# Designing a minibinder against a cyanobacterial aspartate kinase

The target is aspartate kinase from an unclassified cyanobacterium, possibly a single domain of it: MSLIIQKYDQAYLESVEKIRTVASHICQTVKAGNSVVVVAPVMAEMTARWIGFADEISTNSYLRERNMIIAAGEQVAIALLSMALQELGQPAISLTNYQIGIITEAEYMDPLSLNIQTERIERYLNEEKVVVLTDFHNLTTTENIEIWPLEQGVIDASTDAFIIALSAKLQANHCEIYTDKCGLFTAYPQILPNIRL

The starting design is an 82-residue minibinder: DEEDENEERYEKFEEVYEKFKKKYKKIDEEADDEESRKKRILLSQFFKQLIIWRAALKFGFPIDSSEVDELLEVQERFLEEN

Predicted starting complex, target first:
Amino acid sequence: MSLIIQKYDQAYLESVEKIRTVASHICQTVKAGNSVVVVAPVMAEMTARWIGFADEISTNSYLRERNMIIAAGEQVAIALLSMALQELGQPAISLTNYQIGIITEAEYMDPLSLNIQTERIERYLNEEKVVVLTDFHNLTTTENIEIWPLEQGVIDASTDAFIIALSAKLQANHCEIYTDKCGLFTAYPQILPNIRL
Amino acid sequence: DEEDENEERYEKFEEVYEKFKKKYKKIDEEADDEESRKKRILLSQFFKQLIIWRAALKFGFPIDSSEVDELLEVQERFLEEN
């Protein structure tokens, strides 16, 4: 059985209807004889509304607490996608960074230093479940989060590096990245031969 | 052989990556003024490339070695000038 890792950009999960479309596409990938691990983005519009509440409370950064809000948005996205898959009859499970044993003590996110517990992911794949994972941000596994204003480009690159590491550790047959950004594929076209926009 | 050359490239890449990480982290700890923001943006443009290519090299993904060598040369020059 072939293993495919699919990563979806924010544009693909901004509404319930888009979530259903992505779930249907994943089901088709499974029906084609593949196991699937999905890396889902945060629901940006909803999370931006919650960040707006933080802005109403204070103009100060409070970066640790704002990162907690972003992390909640990531958890919502994977939960909703897992529900949509199961409504289509496809067994699925969502797992947060904590639930797959990613514990970062680093002051800066280093995707290659992450301790990814592939055993749990592999167990659910063997149960014929689609595994739905969050994007990896170095956001909040300790009480003393280093305050770090991350540039969006560094965040995107760190997520891509995580996908490369995850693909290698799971021995995935290939990775599919679904994005509306054309420039992303020029960074590592050999890794992502089946990218569809 | 080519496998030994790629391992040597990875080790060199690790050294450059660590230097950029330390420099990026140091600027990130500076005051939040316009000059510091400009430095962070400039460094982030170079750091993004290092993050992705370091992962590709580590896990043995097929890459064009001439592109890696060019990237390393540009990154090392940037570190010397900044």
């Amino acid at each position: 059985m072939s293993l495919i890792i699919q990563k979806y950009d924010q544009a693909y999960l901004e509404s319930v209807e888009k979530i259903r479309t992505v779930a249907s596409h994943i089901c088709q990938t499974v029906k084609a004889g593949n196991s699937v691990v999905v890396v889902a983005p945060v629901m940006a519009e909803m999370t931006a509304r919650w960040i707006g509440f933080a802005d109403e409370i204070s103009t100060n950064s409070y970066l640790r607490e704002r990162n907690m809000i972003i992390a909640a948005g990531e958890q919502v996205a994977i939960a909703l996608l897992s529900m949509a898959l199961q409504e289509l009859g496809q067994p699925a499970i969502s797992l947060t960074n904590y639930q797959i044993g990613i514990i970062t003590e680093a002051e800066y996110m280093d995707p290659l230093s992450l301790n990814i517990q592939t055993e749990r992911i592999e167990r659910y794949l063997n149960e014929e479940k689609v595994v739905v994972l969050t994007d990896f941000h170095n956001l909040t596994t300790t009480e003393n989060i280093e305050i770090w204003p991350l540039e969006q480009g560094v965040i995107d690159a760190s997520t891509d590096a995580f996908i490369i590491a995850l693909s290698a550790k799971l021995q995935a047959n290939h990775c599919e990245i679904y994005t509306d950004k054309c420039g992303l594929f020029t960074a590592y076209p050999q890794i992502l031969p089946n990218i569809r926009l | 052989d080519e496998e030994d050359e790629n391992e040597e490239r990875y080790e060199k890449f690790e050294e450059v990556y660590e230097k950029f990480k330390k420099k990026y982290k140091k600027i990130d700890e500076e005051a939040d003024d316009e000059e510091s923001r400009k430095k962070r943006i400039l460094l982030s443009q170079f750091f993004k490339q290092l993050i992705i290519w370091r992962a590709a090299l580590k896990f043995g993904f097929p890459i064009d070695s001439s592109e890696v060598d060019e990237l390393l040369e540009v990154q090392e020059r940037f570190l010397e000038e900044n």

The site combines a largely nonpolar helical surface on the target, including Val154, Ala157, Ala161 and Ile164, with Leu112 and the loops around Tyr108 and Trp148. The binder meets it mainly with its second helix, assisted by its first. Below, residues numbered above 100 belong to the target and all others to the binder.

All structures, and all verdicts on whether binding rises, falls or holds, are computed rather than measured. Each variant is built on the baseline, the best design so far, and compared with it.

## 1. Lys58 to Leu

Lys58, on helix 2, rests against the target's Leu112. Does leucine here undermine what the baseline does well? Yes, predicted binding falls, and the baseline stands. The variant has no reliable placement on the target. Lysine's long reach or polar tip may matter even beside a nonpolar partner.

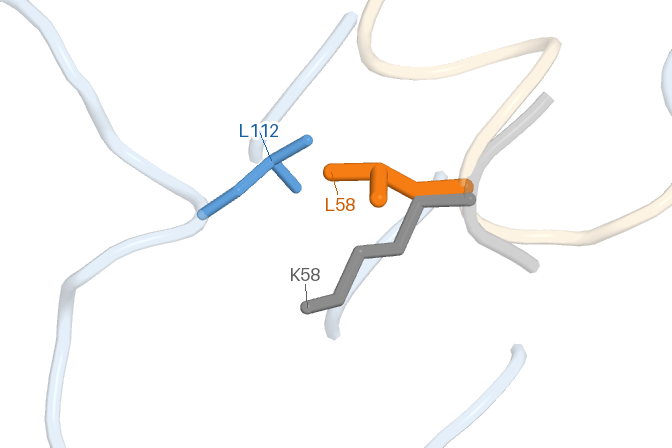
Lys58 to Leu beside Leu112, with the old side chain gray, the new one orange and target residues blue. In every panel, a dashed line is a polar contact in that particular model; the text follows the consensus of the predictions, so the two can differ.

## 2. Tyr17 to Glu, Arg40 to Tyr, Ile51 to Leu

Tyr17 grazes the target's Tyr108, Met109 and Asp110, Arg40 brushes Pro149 and Glu151, and Ile51 sits on Ala157. In which direction do these mutations push predicted binding? Sharply downward, with no dependable bound structure. Glu17 might repel Asp110, but the three effects cannot be separated.

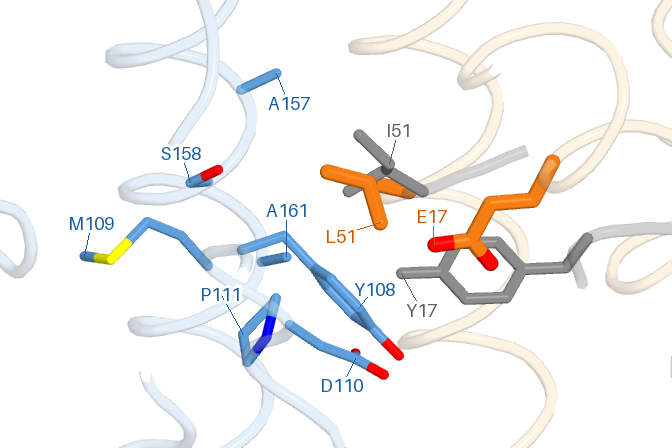
Ile51 to Leu and Tyr17 to Glu, with target residues including Tyr108, Asp110 and Ala157.

## 3. Ala55 to Val, Asp64 to Arg

Ala55 nestles against the target's Ala161 and Ile164, while Asp64, in a loop, has no lasting partner on the target. Is this variant a stronger predicted binder? No, much weaker, and its placement is uncertain. Valine may crowd a close fit, though the charge reversal could also contribute.

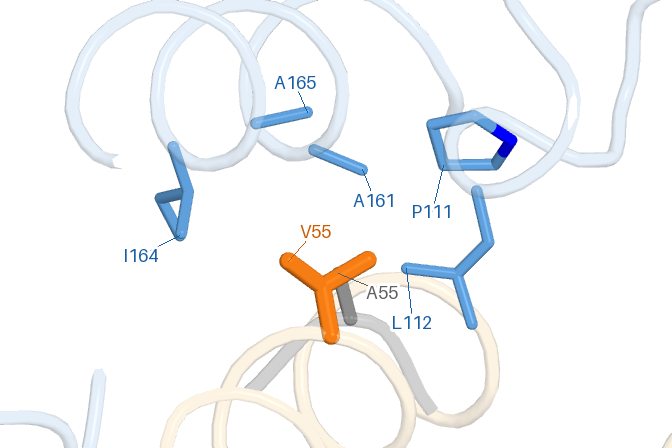
Ala55 to Val near the target's Ala161 and Ile164.

## 4. Ile51 to Val

Ile51 covers the target's Ala157 from the middle of helix 2. Does valine undermine the baseline? Yes, predicted binding drops steeply, and no convincing complex emerges. Only one methylene group is removed, which suggests that isoleucine's full length is needed to fill the space over the small alanine.

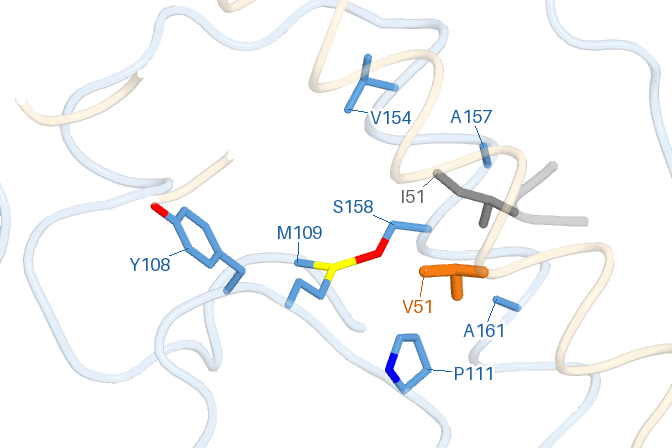
Ile51 to Val among the target's Val154, Ala157 and Ala161.

## 5. Tyr24 to Glu, Asp28 to Ser, Asp64 to Thr

On helix 1, Tyr24 touches the target's Val154, and Asp28 meets Trp148 and Pro149. Asp64 has no steady contact. Which way do these mutations move predicted binding? Far downward, leaving the binder without a clear position. Glutamate may suit the nonpolar Val154 poorly, but no mutation is isolated.

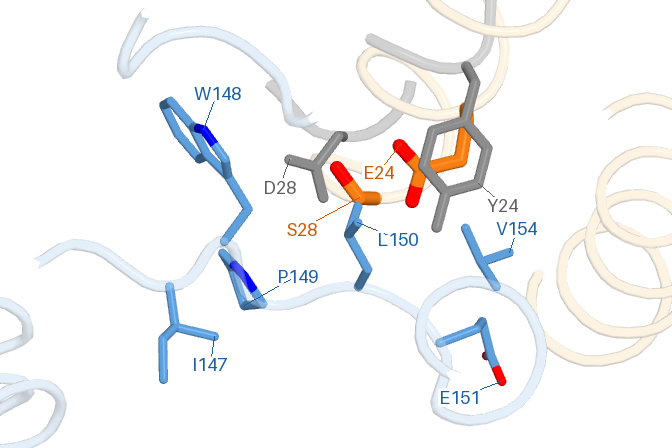
Tyr24 to Glu and Asp28 to Ser near the target's Trp148, Pro149 and Val154.

## 6. Ile52 to Val

Ile52 lies against the target's Ala157, Asp160 and Tyr188. Is the valine variant a stronger binder? Yes, it is predicted to be stronger and becomes the baseline. Val52 keeps Ala157 and meets Ile195 in place of the other two. A smaller side chain may seat more easily beside the charged Asp160.

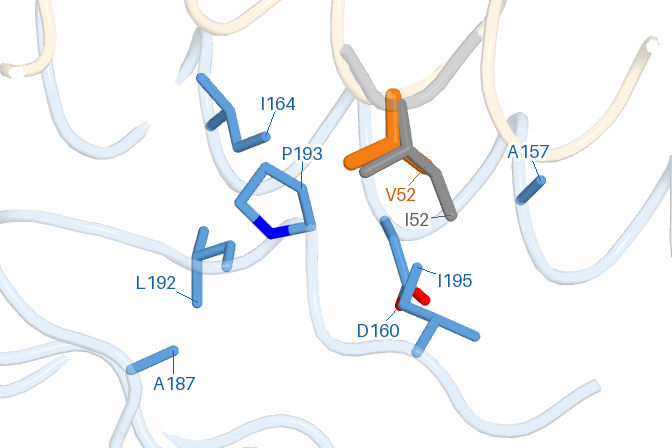
Ile52 to Val with the target's Ala157, Asp160 and Ile195.

## 7. Lys58 to Leu, with Val52 in place

Lys58 still touches the target's Leu112. Does leucine undermine this baseline? Yes, the predicted loss is large, and again the binder cannot be placed reliably. Losing in both backgrounds suggests that greater hydrophobicity alone does not serve this position.

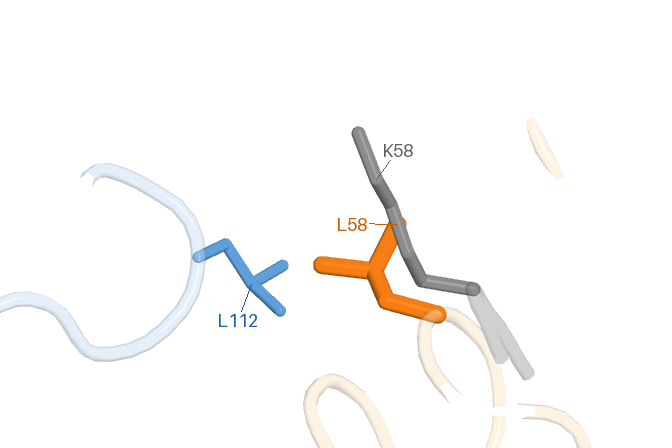
Lys58 to Leu beside the target's Leu112, with the variant laid onto the earlier design's pose.

## 8. Lys21 to Arg, Ala56 to Leu

Lys21 forms a salt bridge with the target's Glu107 in the baseline, and Ala56 only skims Ile164 and Pro193. In which direction does this pair push predicted binding? Upward, and both mutations carry forward. Arg21 trades the salt bridge for contact with Tyr108, Leu56 reaches Ile164 and Ile191, and Lys25 leaves Trp148. Fuller packing is a plausible cause, from either mutation or both.

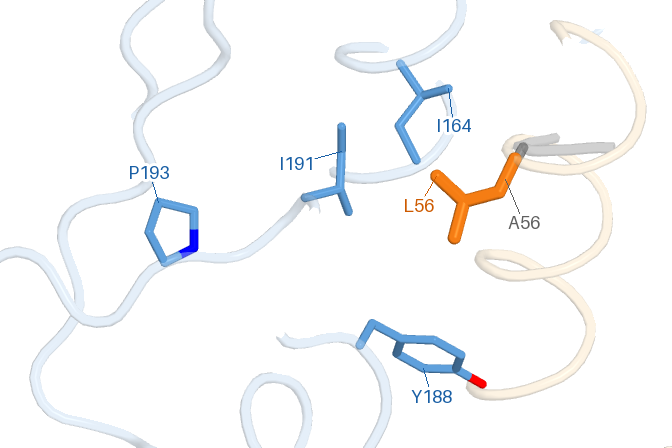
Ala56 to Leu near the target's Ile164, Ile191 and Pro193.

## 9. Ser44 to Ala

Ser44, on helix 2, touches the target's Glu151. Is the alanine variant a stronger predicted binder? No, about equivalent, so the baseline keeps serine. Ala44 makes the same contact, suggesting that the hydroxyl adds little.

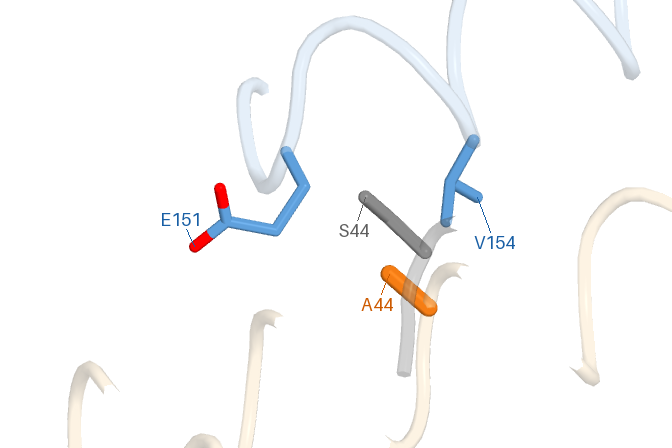
Ser44 to Ala beside the target's Glu151 and Val154.

## 10. Lys48 to Tyr, Gln49 to Ile

Lys48 lies over the target's Gly153, and Gln49 has no consistent contact. Do these mutations undermine the baseline? Yes, predicted binding falls heavily. Yet Tyr48 meets Asp156, Ala157 and Tyr188 and hydrogen-bonds to Asp160, Ile49 grazes Tyr188, and Lys58 gains a hydrogen bond to the Leu112 backbone. These contacts do not explain the loss, though removing a positive charge near acidic residues might.

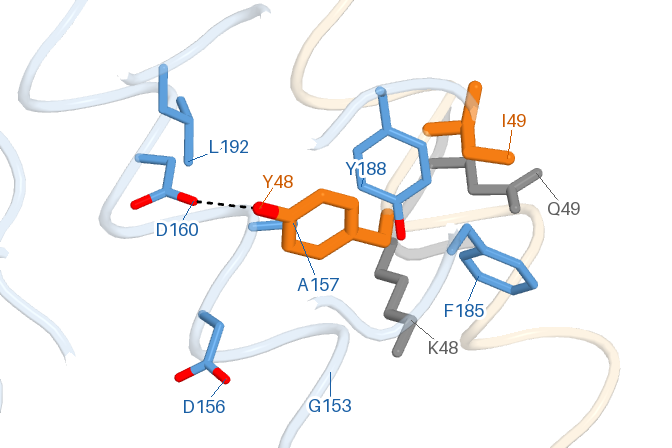
Lys48 to Tyr and Gln49 to Ile near the target's Gly153, Asp156, Asp160 and Tyr188.

## 11. Tyr24 to Met

Tyr24 now rests on the target's Leu150 and Val154 and hydrogen-bonds to the Glu151 backbone. Where does methionine push predicted binding? Nowhere; it stays roughly put, and tyrosine is retained. Met24 holds no steady contact, but the binder's Phe47 picks up Trp148, perhaps compensating.

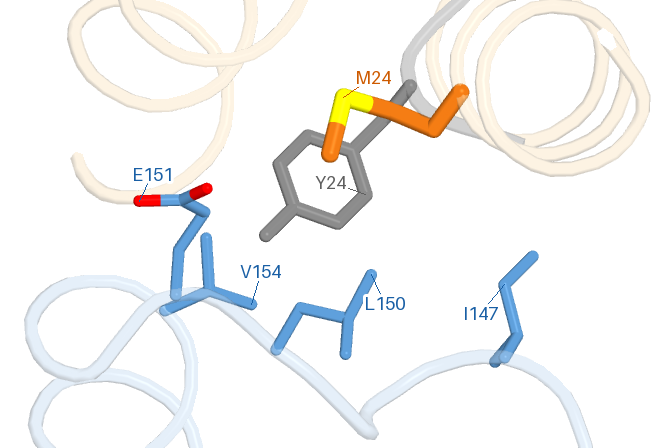
Tyr24 to Met near the target's Leu150, Glu151 and Val154.

## 12. Tyr17 to Ile, Leu56 to Ile

Tyr17 lightly touches the target's Tyr108 and Asp110, and Leu56 contacts Ile164 and Ile191. Is this variant a stronger predicted binder? No, far weaker. Ile17 loses touch with the target, and Ile56 keeps only Ile164. The binder shifts: Ile51 and Val52 gain contacts, but Tyr24 and Phe47 leave Val154, and Arg40 leaves Glu151. Isoleucine's branching near the backbone may fit position 56 poorly, or the lost tyrosine may matter.

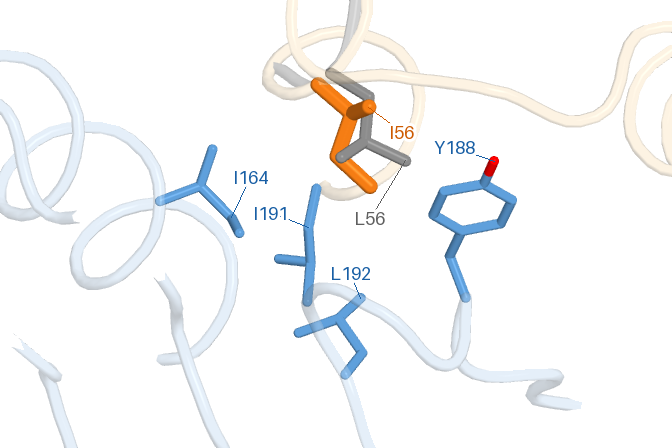
Leu56 to Ile near the target's Ile164 and Ile191.

## 13. Asp28 to Val

Asp28 now only brushes the target's Ile147, Trp148 and Pro149. Does valine undermine the baseline? No, it improves predicted binding and is carried forward. Val28 settles against Trp148 and Pro149, whose rings probably prefer a nonpolar neighbor to a carboxylate. Tyr24 gains a hydrogen bond to the Pro149 backbone, and Ile41 replaces Arg40 against Glu151.

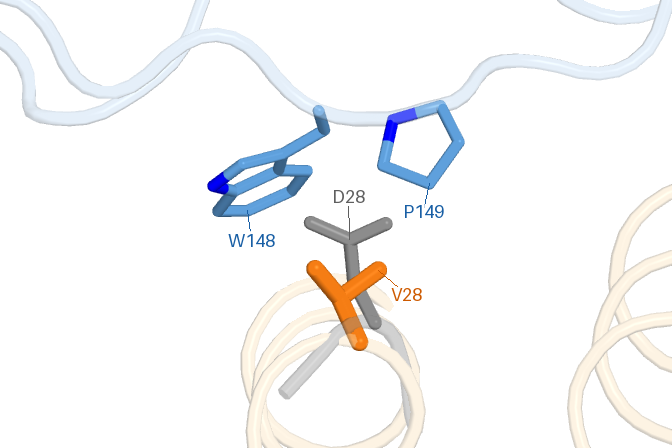
Asp28 to Val beside the target's Trp148 and Pro149, with the old binder laid onto the new pose.

## 14. Ile51 to Gly, Phe61 to Leu

Ile51 sits on the target's Ala157, while Phe61, in the loop after helix 2, covers Ile164, Leu192 and Pro193. In which direction do these mutations push predicted binding? Steeply downward. Gly51 merely skims Ala161, and Leu61 only grazes Ile164. The binder moves, pulling Tyr24 and Val28 off Pro149 and Ile41 off Glu151. Both mutations remove nonpolar bulk, and glycine may also loosen the helix.

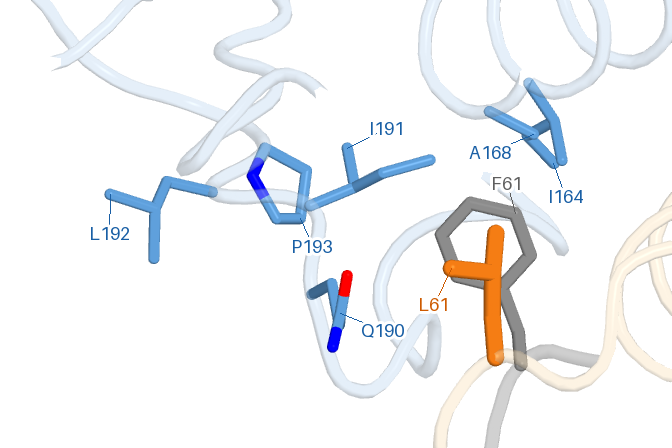
Phe61 to Leu near the target's Ile164, Leu192 and Pro193.

## 15. Lys58 to Tyr, Phe59 to Tyr, Val68 to Ala

Lys58 touches the target's Leu112, Phe59 lies on Ala165 and Ala168, and Val68, on helix 3, has no steady target contact. Is this variant a stronger predicted binder? Yes, and all three mutations are kept. Both tyrosines meet Leu112, Tyr59 retains the two alanines, and Ala68 remains uninvolved. Val52 loses contact with Leu184, as does Ala55 with Leu112. Tyrosine, like lysine, offers position 58 reach and a polar tip that leucine lacks, but no single mutation can take the credit.

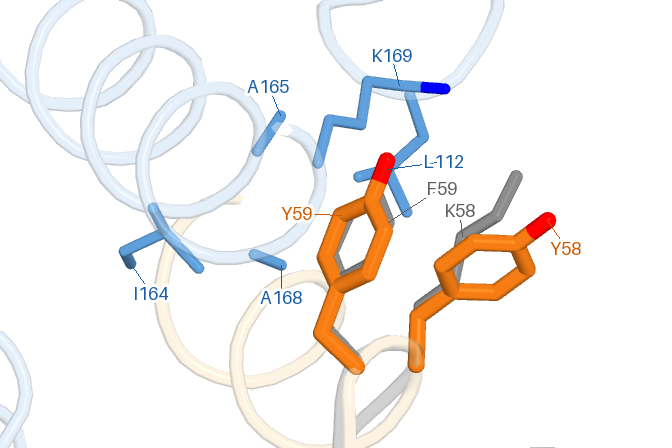
Phe59 to Tyr and Lys58 to Tyr near the target's Leu112, Ala165 and Ala168.

## The overall best design

Variant 15 is the best, with a confidently modelled interface and much better predicted binding than the start. Its mutated positions are Arg21, Val28, Val52, Leu56, Tyr58, Tyr59 and Ala68.

Its sequence is: DEEDENEERYEKFEEVYEKFRKKYKKIVEEADDEESRKKRILLSQFFKQLIVWRALLYYGFPIDSSEADELLEVQERFLEEN

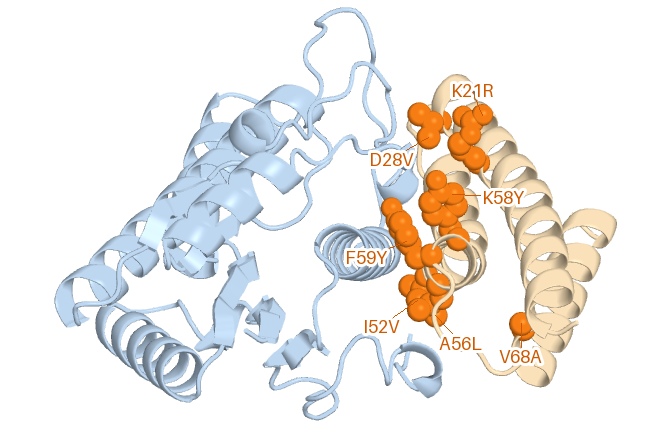
The final complex, with the target pale blue, the binder pale orange and side chains that differ from the start as orange spheres.

## What this target wants from a binder

The predictions favor a closely fitted nonpolar face on helix 2, with isoleucine at 51 and the smaller valine at 52 over the target's Ala157. With less certainty, because they were changed only in combination, they favor Ala55, Leu56 and Phe61 around Ile164, and tyrosines at 58 and 59 around Leu112. Phe47 against Tyr108 and the Arg54 salt bridge to Asp110 appear in both the starting and final models, but neither residue was varied.

On helix 1, the predictions favor nonpolar valine at 28 against Trp148 and Pro149, with Arg21 and Tyr24 also lining Trp148. Methionine at 24 and alanine at 44 are tolerated.

They argue against shortening Ile51, placing leucine at 58 or returning aspartate to 28. More tentatively, they discourage enlarging Ala55, shrinking Phe61, or replacing Tyr17 or Lys48.